# Substitutions in a nanobody against a cupin domain-containing protein from Hyphomicrobiales

Target sequence: MGEAIQVIDASHSQEIPIVEGVGNAKVVIWPGMGAFHRTFQLITLGEHSKTVQLCHPKSDAAYYVVTGQGVVIDIGTGATQELGEGGMVHIDANDRYQFVASSSGMKILGGPCPADESLYAGLSN

Starting nanobody, numbered sequentially along the chain: QVQLVEYGGGSVQAGGYLRLSCVASGSTSGLYFMGWYRQAPGKERELVASIFENGITDYADSVKGRFTISRDNAKNTVYLQMNSLKPEDTAVYYCAASRASRGGSAYWGQGTQVTVSS

In silico complex, binder last:
């Protein structure tokens, strides 16, 4: 039984293949460790690197920009907004979005709520 | 304040090629995102290819290896080279562009028809 508070070191977390270019996406808080609502990926994008296009049919998502700069793109409309350190992003369920880092790179923490199980296909507990 | 006009649509047999262009006019400085979308009858509009100010590109899986997006910033023009065309590529193709701004929206062209017959 998972009765204790869990402290996760993202450096040891499993990765999911949502980064194109330089970087990674670490699965930090997810159903595999018992979190079925709030989930968090730590996404590190190198210079001009980007995520795949993301969409969560039944979950909204929120992200916080930990460091760096870039943009978020609403893929359905093409609308593009700047992101910098301390910025936050809210994305409605079923909206398709993509993060793109500037020359500085960008590190982003967040994810869908409730969990989007499709993100974790192929991962082990 | 930005106008986008698509050119180069038309009819072609499967296996053929077309090159679309999209010319931006007006207050065109600062356009970060430029993309080609398409919409077939009865289907939702989809992003086919995108290009960013720094030249990085992205493609829908259905067109990877067949379509190439490029932009000429001096001419405020974005291109879509469409090779190995299939009947499934038949759609109205739209150009879209956006600045990287808070609360902004994208600009859209009126579209150009591409028809690929078998």
């Amino acid at each position: 039984m998972g009765e204790a508070i869990q402290v996760i070191d993202a450096s040891h977390s499993q990765e999911i293949p949502i980064v194109e270019g330089v970087g990674n996406a670490k699965v930090v808080i997810w159903p595999g460790m018992g979190a079925f609502h709030r989930t968090f990926q730590l996404i590190t994008l190198g210079e001009h690197s980007k995520t795949v296009q993301l969409c969560h049919p039944k979950s909204d998502a929120a992200y916080y920009v930990v460091t760096g700069q870039g943009v978020v793109i609403d893929i359905g409309t093409g609308a593009t907004q700047e992101l910098g350190e301390g910025g936050m992003v809210h994305i409605d369920a079923n909206d398709r979005y993509q993060f793109v880092a500037s020359s500085s790179g960008m590190k982003i923490l967040g994810g869908p709520c409730p969990a989007d199980e499709s993100l974790y296909a192929g991962l082990s507990n | 304040q930005v106008q986008l006009v698509e050119y180069g649509g038309g009819s072609v047999q499967a296996g053929g090629y077309l090159r679309l262009s999209c010319v931006a006019s007006g207050s065109t400085s600062g356009l970060y995102f430029m993309g080609w979308y398409r919409q077939a009858p009865g289907k939702e509009r989809e992003l086919v290819a995108s290009i960013f100010e720094n030249g990085i590109t992205d493609y829908a899986d259905s067109v990877k290896g067949r379509f190439t997006i490029s932009r000429d910033n001096a001419k405020n023009t974005v291109y879509l080279q469409m090779n190995s065309l299939k009947p499934e590529d038949t759609a109205v193709y739209y150009c879209a562009a956006s600045r990287a701004s808070r609360g902004g929206s994208a600009y859209w062209g009126q579209g150009t028809q591409v028809t690929v017959s078998s």

All structures and binding effects here are computed, not measured.

## T57Q, D58H and A100R

In the binder's CDR2, T57 grazes target K50, while D58 packs against K50, hydrogen-bonds to Q98 and lies near the like-charged E20. A100 in CDR3 brushes target V71, T80 and E82. What happens when all three change?

Result: The design is predicted to diminish binding sharply. No reliable pose emerges, and no single substitution can be blamed.

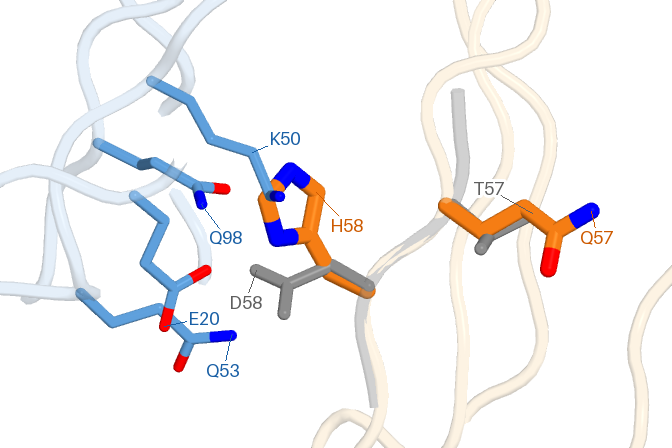
D58H and T57Q overlaid on the parent's pose near target E20, K50, Q53 and Q98, with old side chains gray, new ones orange and target residues blue. Only one of the repeated predictions is pictured each time, with dashes for its possible hydrogen bonds; a bond that most other predictions lack is treated as absent in the text.

## A106V

The binder's A106, in CDR3, rests against target G78. How does a branched side chain fare here?

Result: It is expected to hurt. V106 packs against target T77 and A79 instead, and binder W108 loses its hydrogen bond to the T77 backbone. The extra bulk may disturb the fit along this stretch.

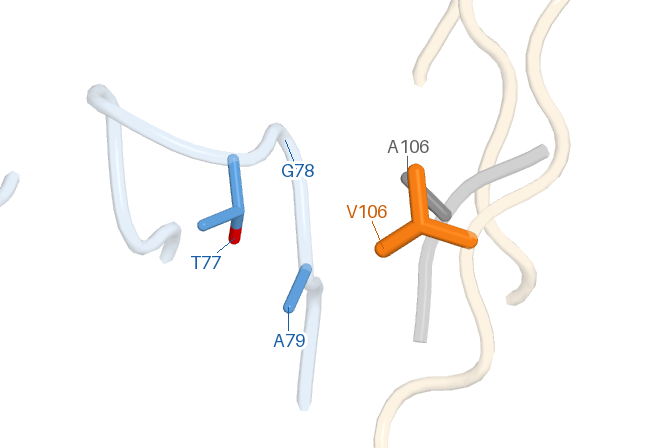
A106V beside target T77, G78 and A79.

## I56V

I56 in CDR2 packs against target H48. What does trimming it by one carbon do?

Result: The substitution is predicted to be harmless, with no clear gain, so the parent stays. V56 touches target H48 and K50, suggesting that either side chain covers this patch.

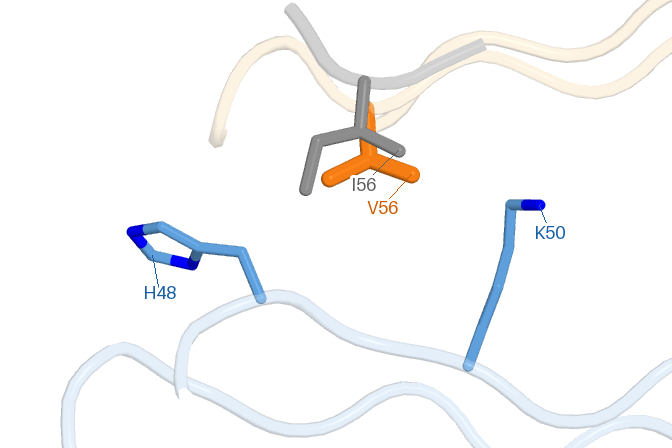
I56V with target H48 and K50.

## N54G

N54, also in CDR2, packs against target H48 and hydrogen-bonds to it. What follows from removing its side chain?

Result: N54G is predicted to boost binding, and this design becomes the parent. G54 has no steady target contact, binder D58 trades its hydrogen bond with target Q98 for one with Q53, and binder Y32 leaves target T80. These contacts do not explain the gain; glycine may let the loop adopt a more comfortable shape.

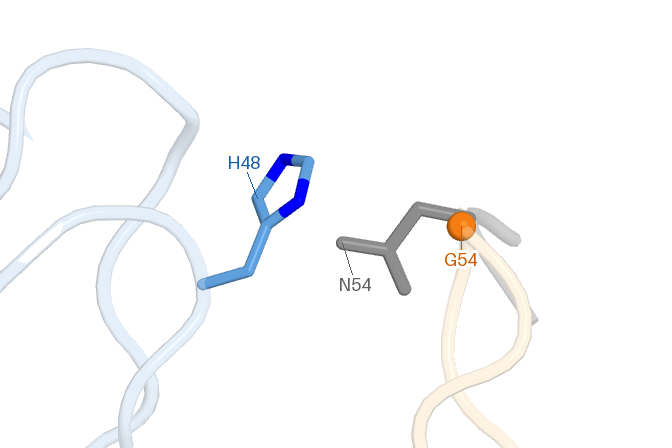
N54G next to target H48.

## R102E

R102 in CDR3 lightly touches target Q81 and E82. How does reversing its charge play out?

Result: This is expected to hurt badly, and no dependable pose is found. A positive side chain probably suits the neighborhood of the acidic E82, which would repel glutamate.

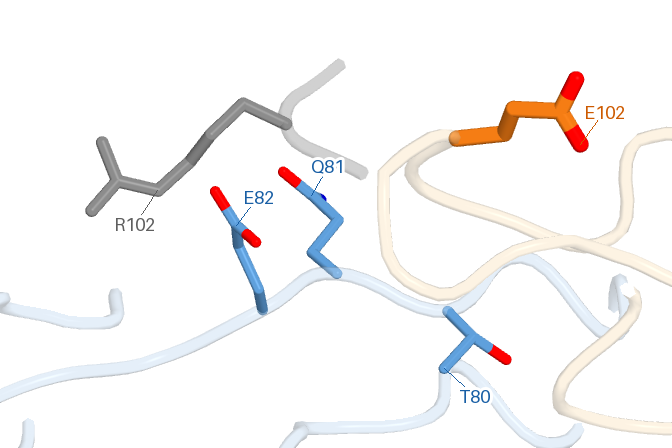
R102E overlaid on the parent's pose near target T80, Q81 and E82.

## G30S, I56V and R99H

G30 in CDR1 has no steady target contact, I56 now packs against target H48 and K50, and R99 in CDR3 grazes target T80. What do these substitutions do together?

Result: The combination is predicted to be helpful and becomes the parent. V56 packs against target H48 and V100, while S30 stays off the target and H99 only brushes T80. In this new parent, binder D58 forms a salt bridge with target K50, and binder R102 hydrogen-bonds to the target's E82 backbone. I56V made little difference in the earlier background, and the gain cannot be assigned to any one substitution.

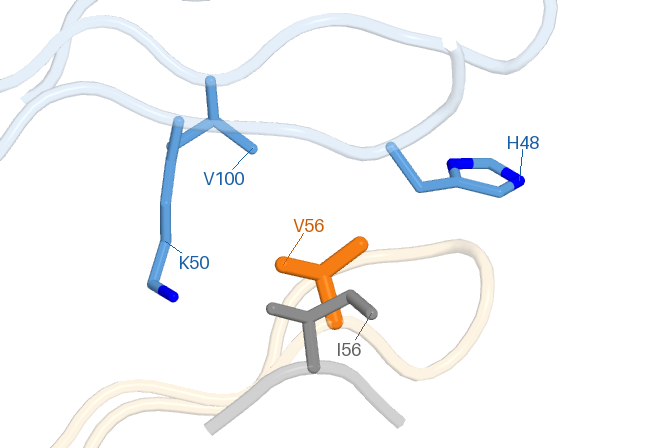
I56V among target H48, K50 and V100.

## G54S, D58Y and S98P

The binder's G54 skims target H48, and D58 pairs with target K50. S98 in CDR3 packs against target T80 and hydrogen-bonds to its backbone. What comes of replacing all three?

Result: The set is predicted to be very harmful, leaving no credible pose. Tyrosine cannot form the salt bridge and proline cannot donate a hydrogen bond, but their separate effects are unknown.

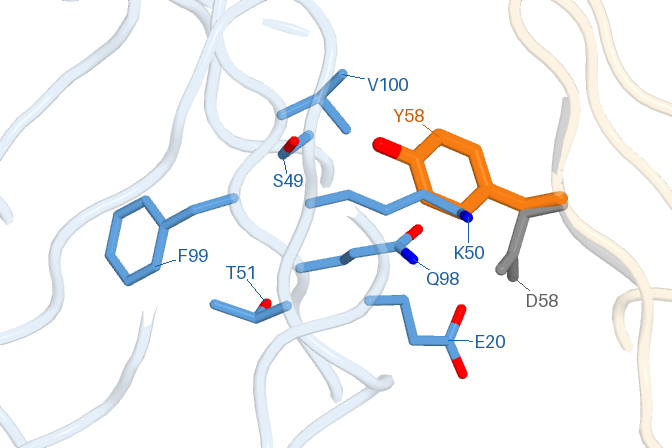
D58Y overlaid on the parent's pose near target E20, K50, Q98 and V100.

## F52S

F52 in CDR2 lies against target I73 and V100. What if it becomes small and polar?

Result: F52S is predicted to diminish binding greatly. S52 makes no lasting target contact, and binder D58 no longer packs against target K50. The phenyl ring likely provides hydrophobic burial that serine cannot replace.

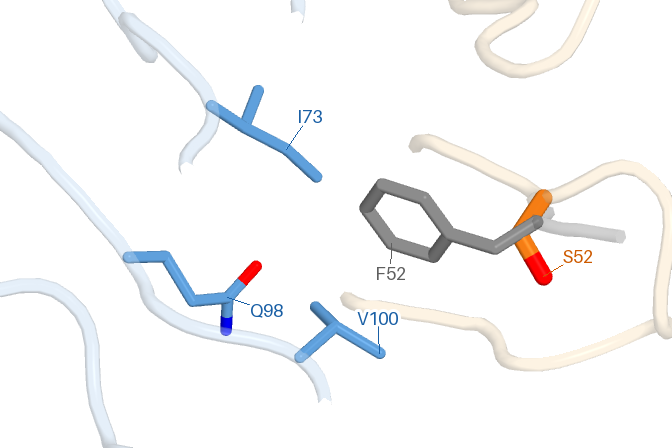
F52S facing target I73, Q98 and V100.

## D58R

The binder's D58 sits between an opposite charge, target K50, and a like charge, target E20. How does arginine fare?

Result: It is expected to hurt severely, and the model settles on no trustworthy pose. Pairing with K50 apparently matters more than relieving any repulsion from E20.

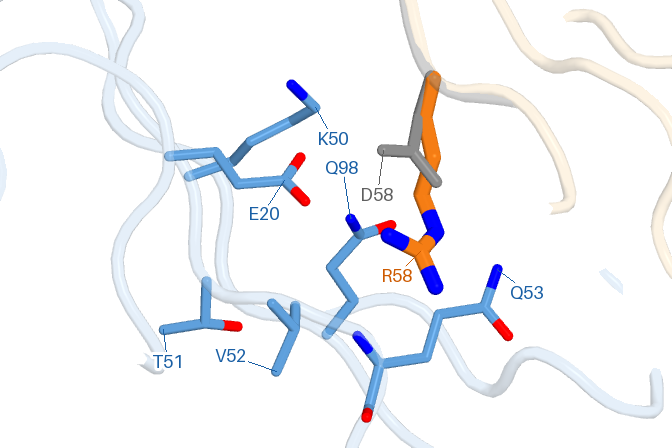
D58R overlaid on the parent's pose near target E20, K50, Q53 and Q98.

## R102Y

The binder's R102 hydrogen-bonds to the backbone of target E82. What does an aromatic side chain do in its place?

Result: Tyrosine is predicted to be very harmful. Y102 only grazes target Q81 and E82, and binder T57 loses a backbone hydrogen bond to target K50. As with glutamate, the loss of arginine's positively charged hydrogen-bond donor is a plausible cause.

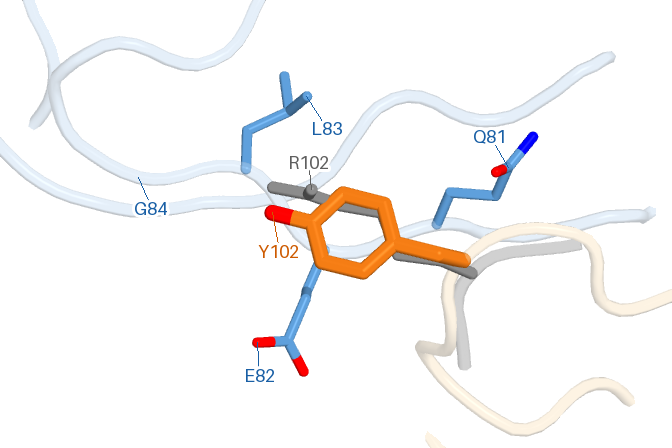
R102Y beside target Q81, E82, L83 and G84.

## M34S, S98N and H99R

M34 in CDR1 makes no steady target contact. In CDR3, S98 hydrogen-bonds to the backbone of target T80, which H99 just brushes. How does the binder respond to changing all three?

Result: Together they are predicted to diminish binding steeply, with no reliable pose. Asparagine may fit poorly against T80, and position 34 usually supports a nanobody's core, but neither effect is isolated.

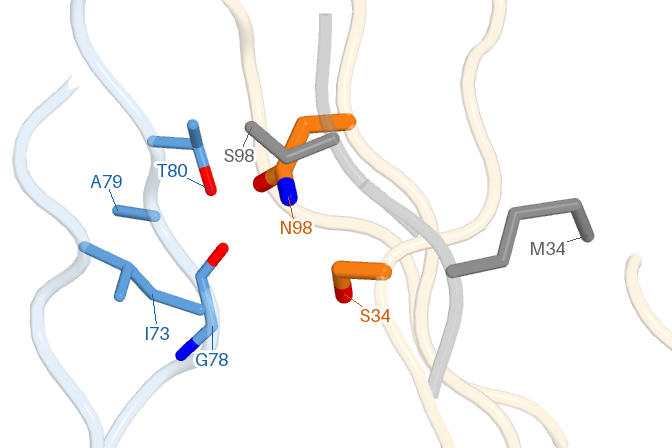
S98N and M34S overlaid on the parent's pose near target I73, G78, A79 and T80.

## S98Y

The binder's S98 both packs against and hydrogen-bonds to target T80. What happens when its hydroxyl sits on a large ring?

Result: S98Y is expected to hurt a great deal, and no convincing pose remains. The space beside T80 probably calls for a short side chain that can reach the backbone without crowding it.

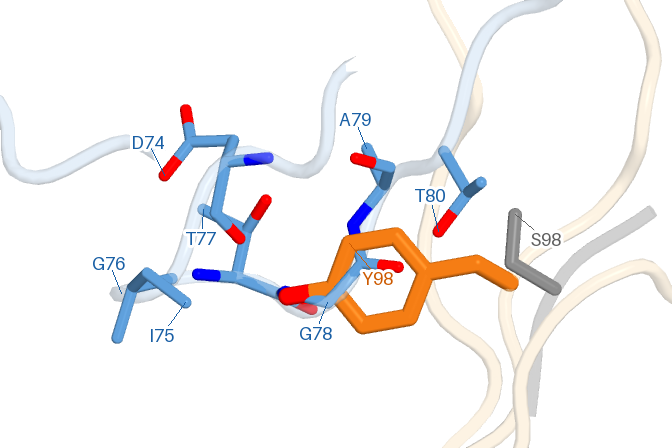
S98Y overlaid on the parent's pose along target D74 to T80.

## F52Y

The binder's F52 covers target I73 and V100. What does adding a hydroxyl do?

Result: The substitution is predicted to be very harmful. Y52 keeps target I73, reaches K50 and hydrogen-bonds to Q98, but loses V100, while binder T57 loses its backbone bond to K50. Taken with F52S, this suggests that the site prefers a wholly nonpolar ring.

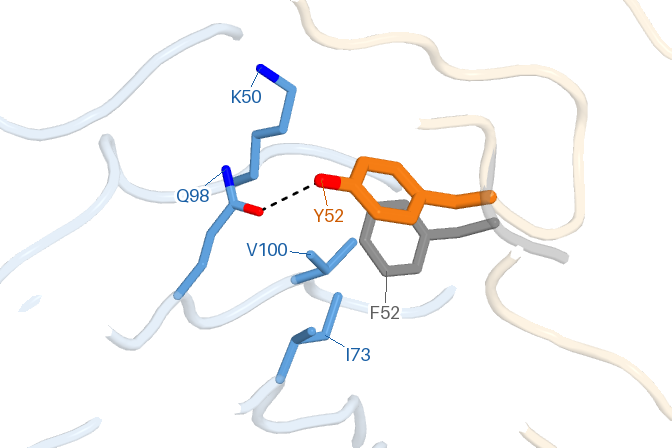
F52Y with target K50, I73, Q98 and V100.

## G54N, V56I and H99R

The binder's G54 skims target H48, V56 packs against H48 and V100, and H99 grazes T80. What if all three return to their starting residues?

Result: The reversal is predicted to diminish binding strongly. N54 regains its hydrogen bond to target H48, and I56 moves from V100 to K50. Binder T57 loses its bond to target K50, and binder F33 and S98 stop packing against target T80. S30 alone evidently cannot sustain the earlier gains.

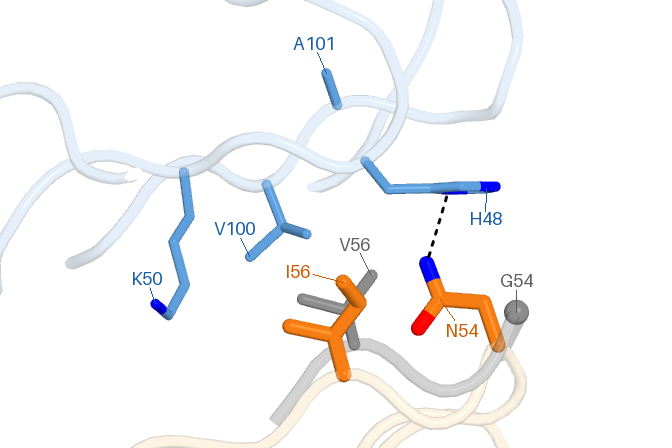
V56I and G54N near target H48, K50, V100 and A101.

## S30R, M34T and R102L

S30 and M34 in CDR1 have no steady target contacts, whereas binder R102 bonds to the target's E82 backbone. How does this trio fare?

Result: It is expected to hurt considerably. R30 and T34 stay off the target, and L102 merely brushes target Q81 and E82. The lost hydrogen bond echoes R102Y, though the CDR1 substitutions may contribute.

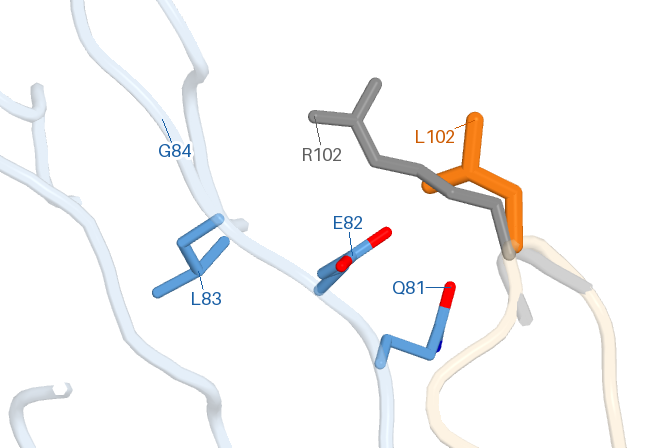
R102L beside target Q81, E82, L83 and G84.

## T57W, D58H and H99S

The binder's T57 hydrogen-bonds through its backbone to target K50, D58 forms a salt bridge with that lysine, and H99 grazes target T80. What is the joint effect of replacing them?

Result: The design is predicted to be highly harmful to binding and has no dependable pose. Losing the charge pair is a likely factor, although the other substitutions cannot be excluded.

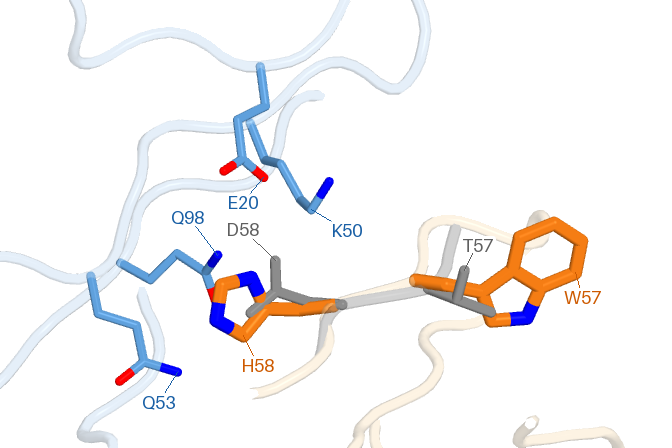
D58H and T57W overlaid on the parent's pose near target E20, K50, Q53 and Q98.

## D58W

The binder's D58 packs against target K50 as well as pairing with its charge. What does a broad, uncharged ring do there?

Result: D58W is predicted to diminish binding drastically, with no credible pose. Every replacement tried here removes the negative charge and adds bulk, so either could be responsible.

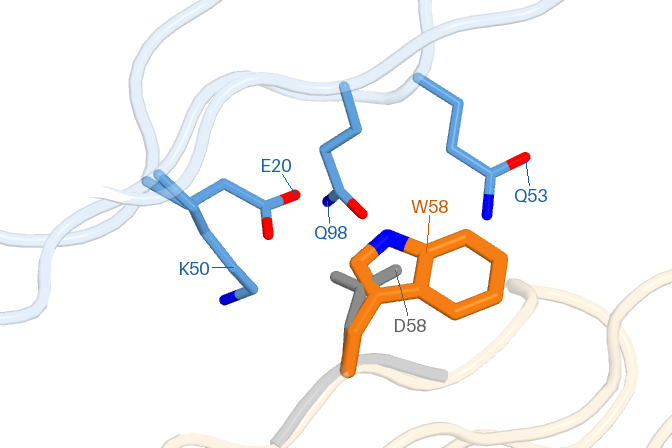
D58W overlaid on the parent's pose near target E20, K50, Q53 and Q98.

## The final design

The best design carries G30S, N54G, I56V and R99H. It is predicted to bind far better than the starting nanobody, and its modelled interface is confident.

Final sequence: QVQLVEYGGGSVQAGGYLRLSCVASGSTSSLYFMGWYRQAPGKERELVASIFEGGVTDYADSVKGRFTISRDNAKNTVYLQMNSLKPEDTAVYYCAASHASRGGSAYWGQGTQVTVSS

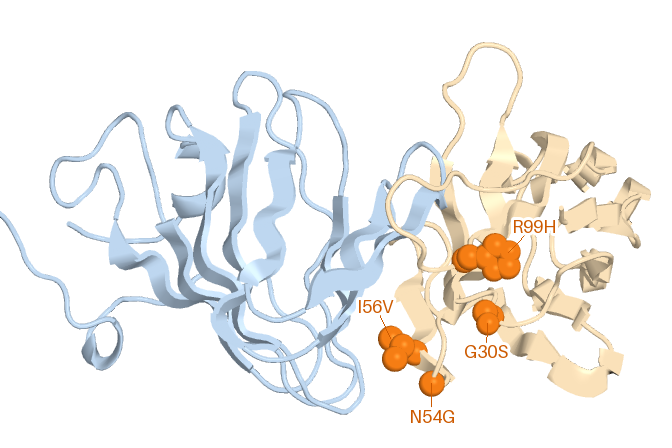
The whole final complex, with the target pale blue, the binder pale orange and side chains that differ from the start as orange spheres.

## What does this target want from a binder?

The predictions favor nonpolar cover for target V71, I73, I75 and V100, supplied by binder Y32, F33, L47, F52 and V56. Of these, position 52 appears to need phenylalanine. Binder Y37 and W108, never substituted, hydrogen-bond to the backbone of the target's I75 to G78 stretch.

They also favor specific polar partners: a short acidic side chain at binder position 58 for target K50, a small hydroxyl at 98 for the T80 backbone, and arginine at 102 for the E82 backbone. Glycine is preferred at binder position 54 and alanine at 106, while S30, V56 and H99 are supported only as a group.

The changes to avoid, by these predictions, are added bulk at binder positions 58, 98 and 106, a hydroxyl at 52, and loss of the charge at 58 or 102. An extra hydrogen bond is no guarantee of better predicted binding, as N54 and Y52 both show.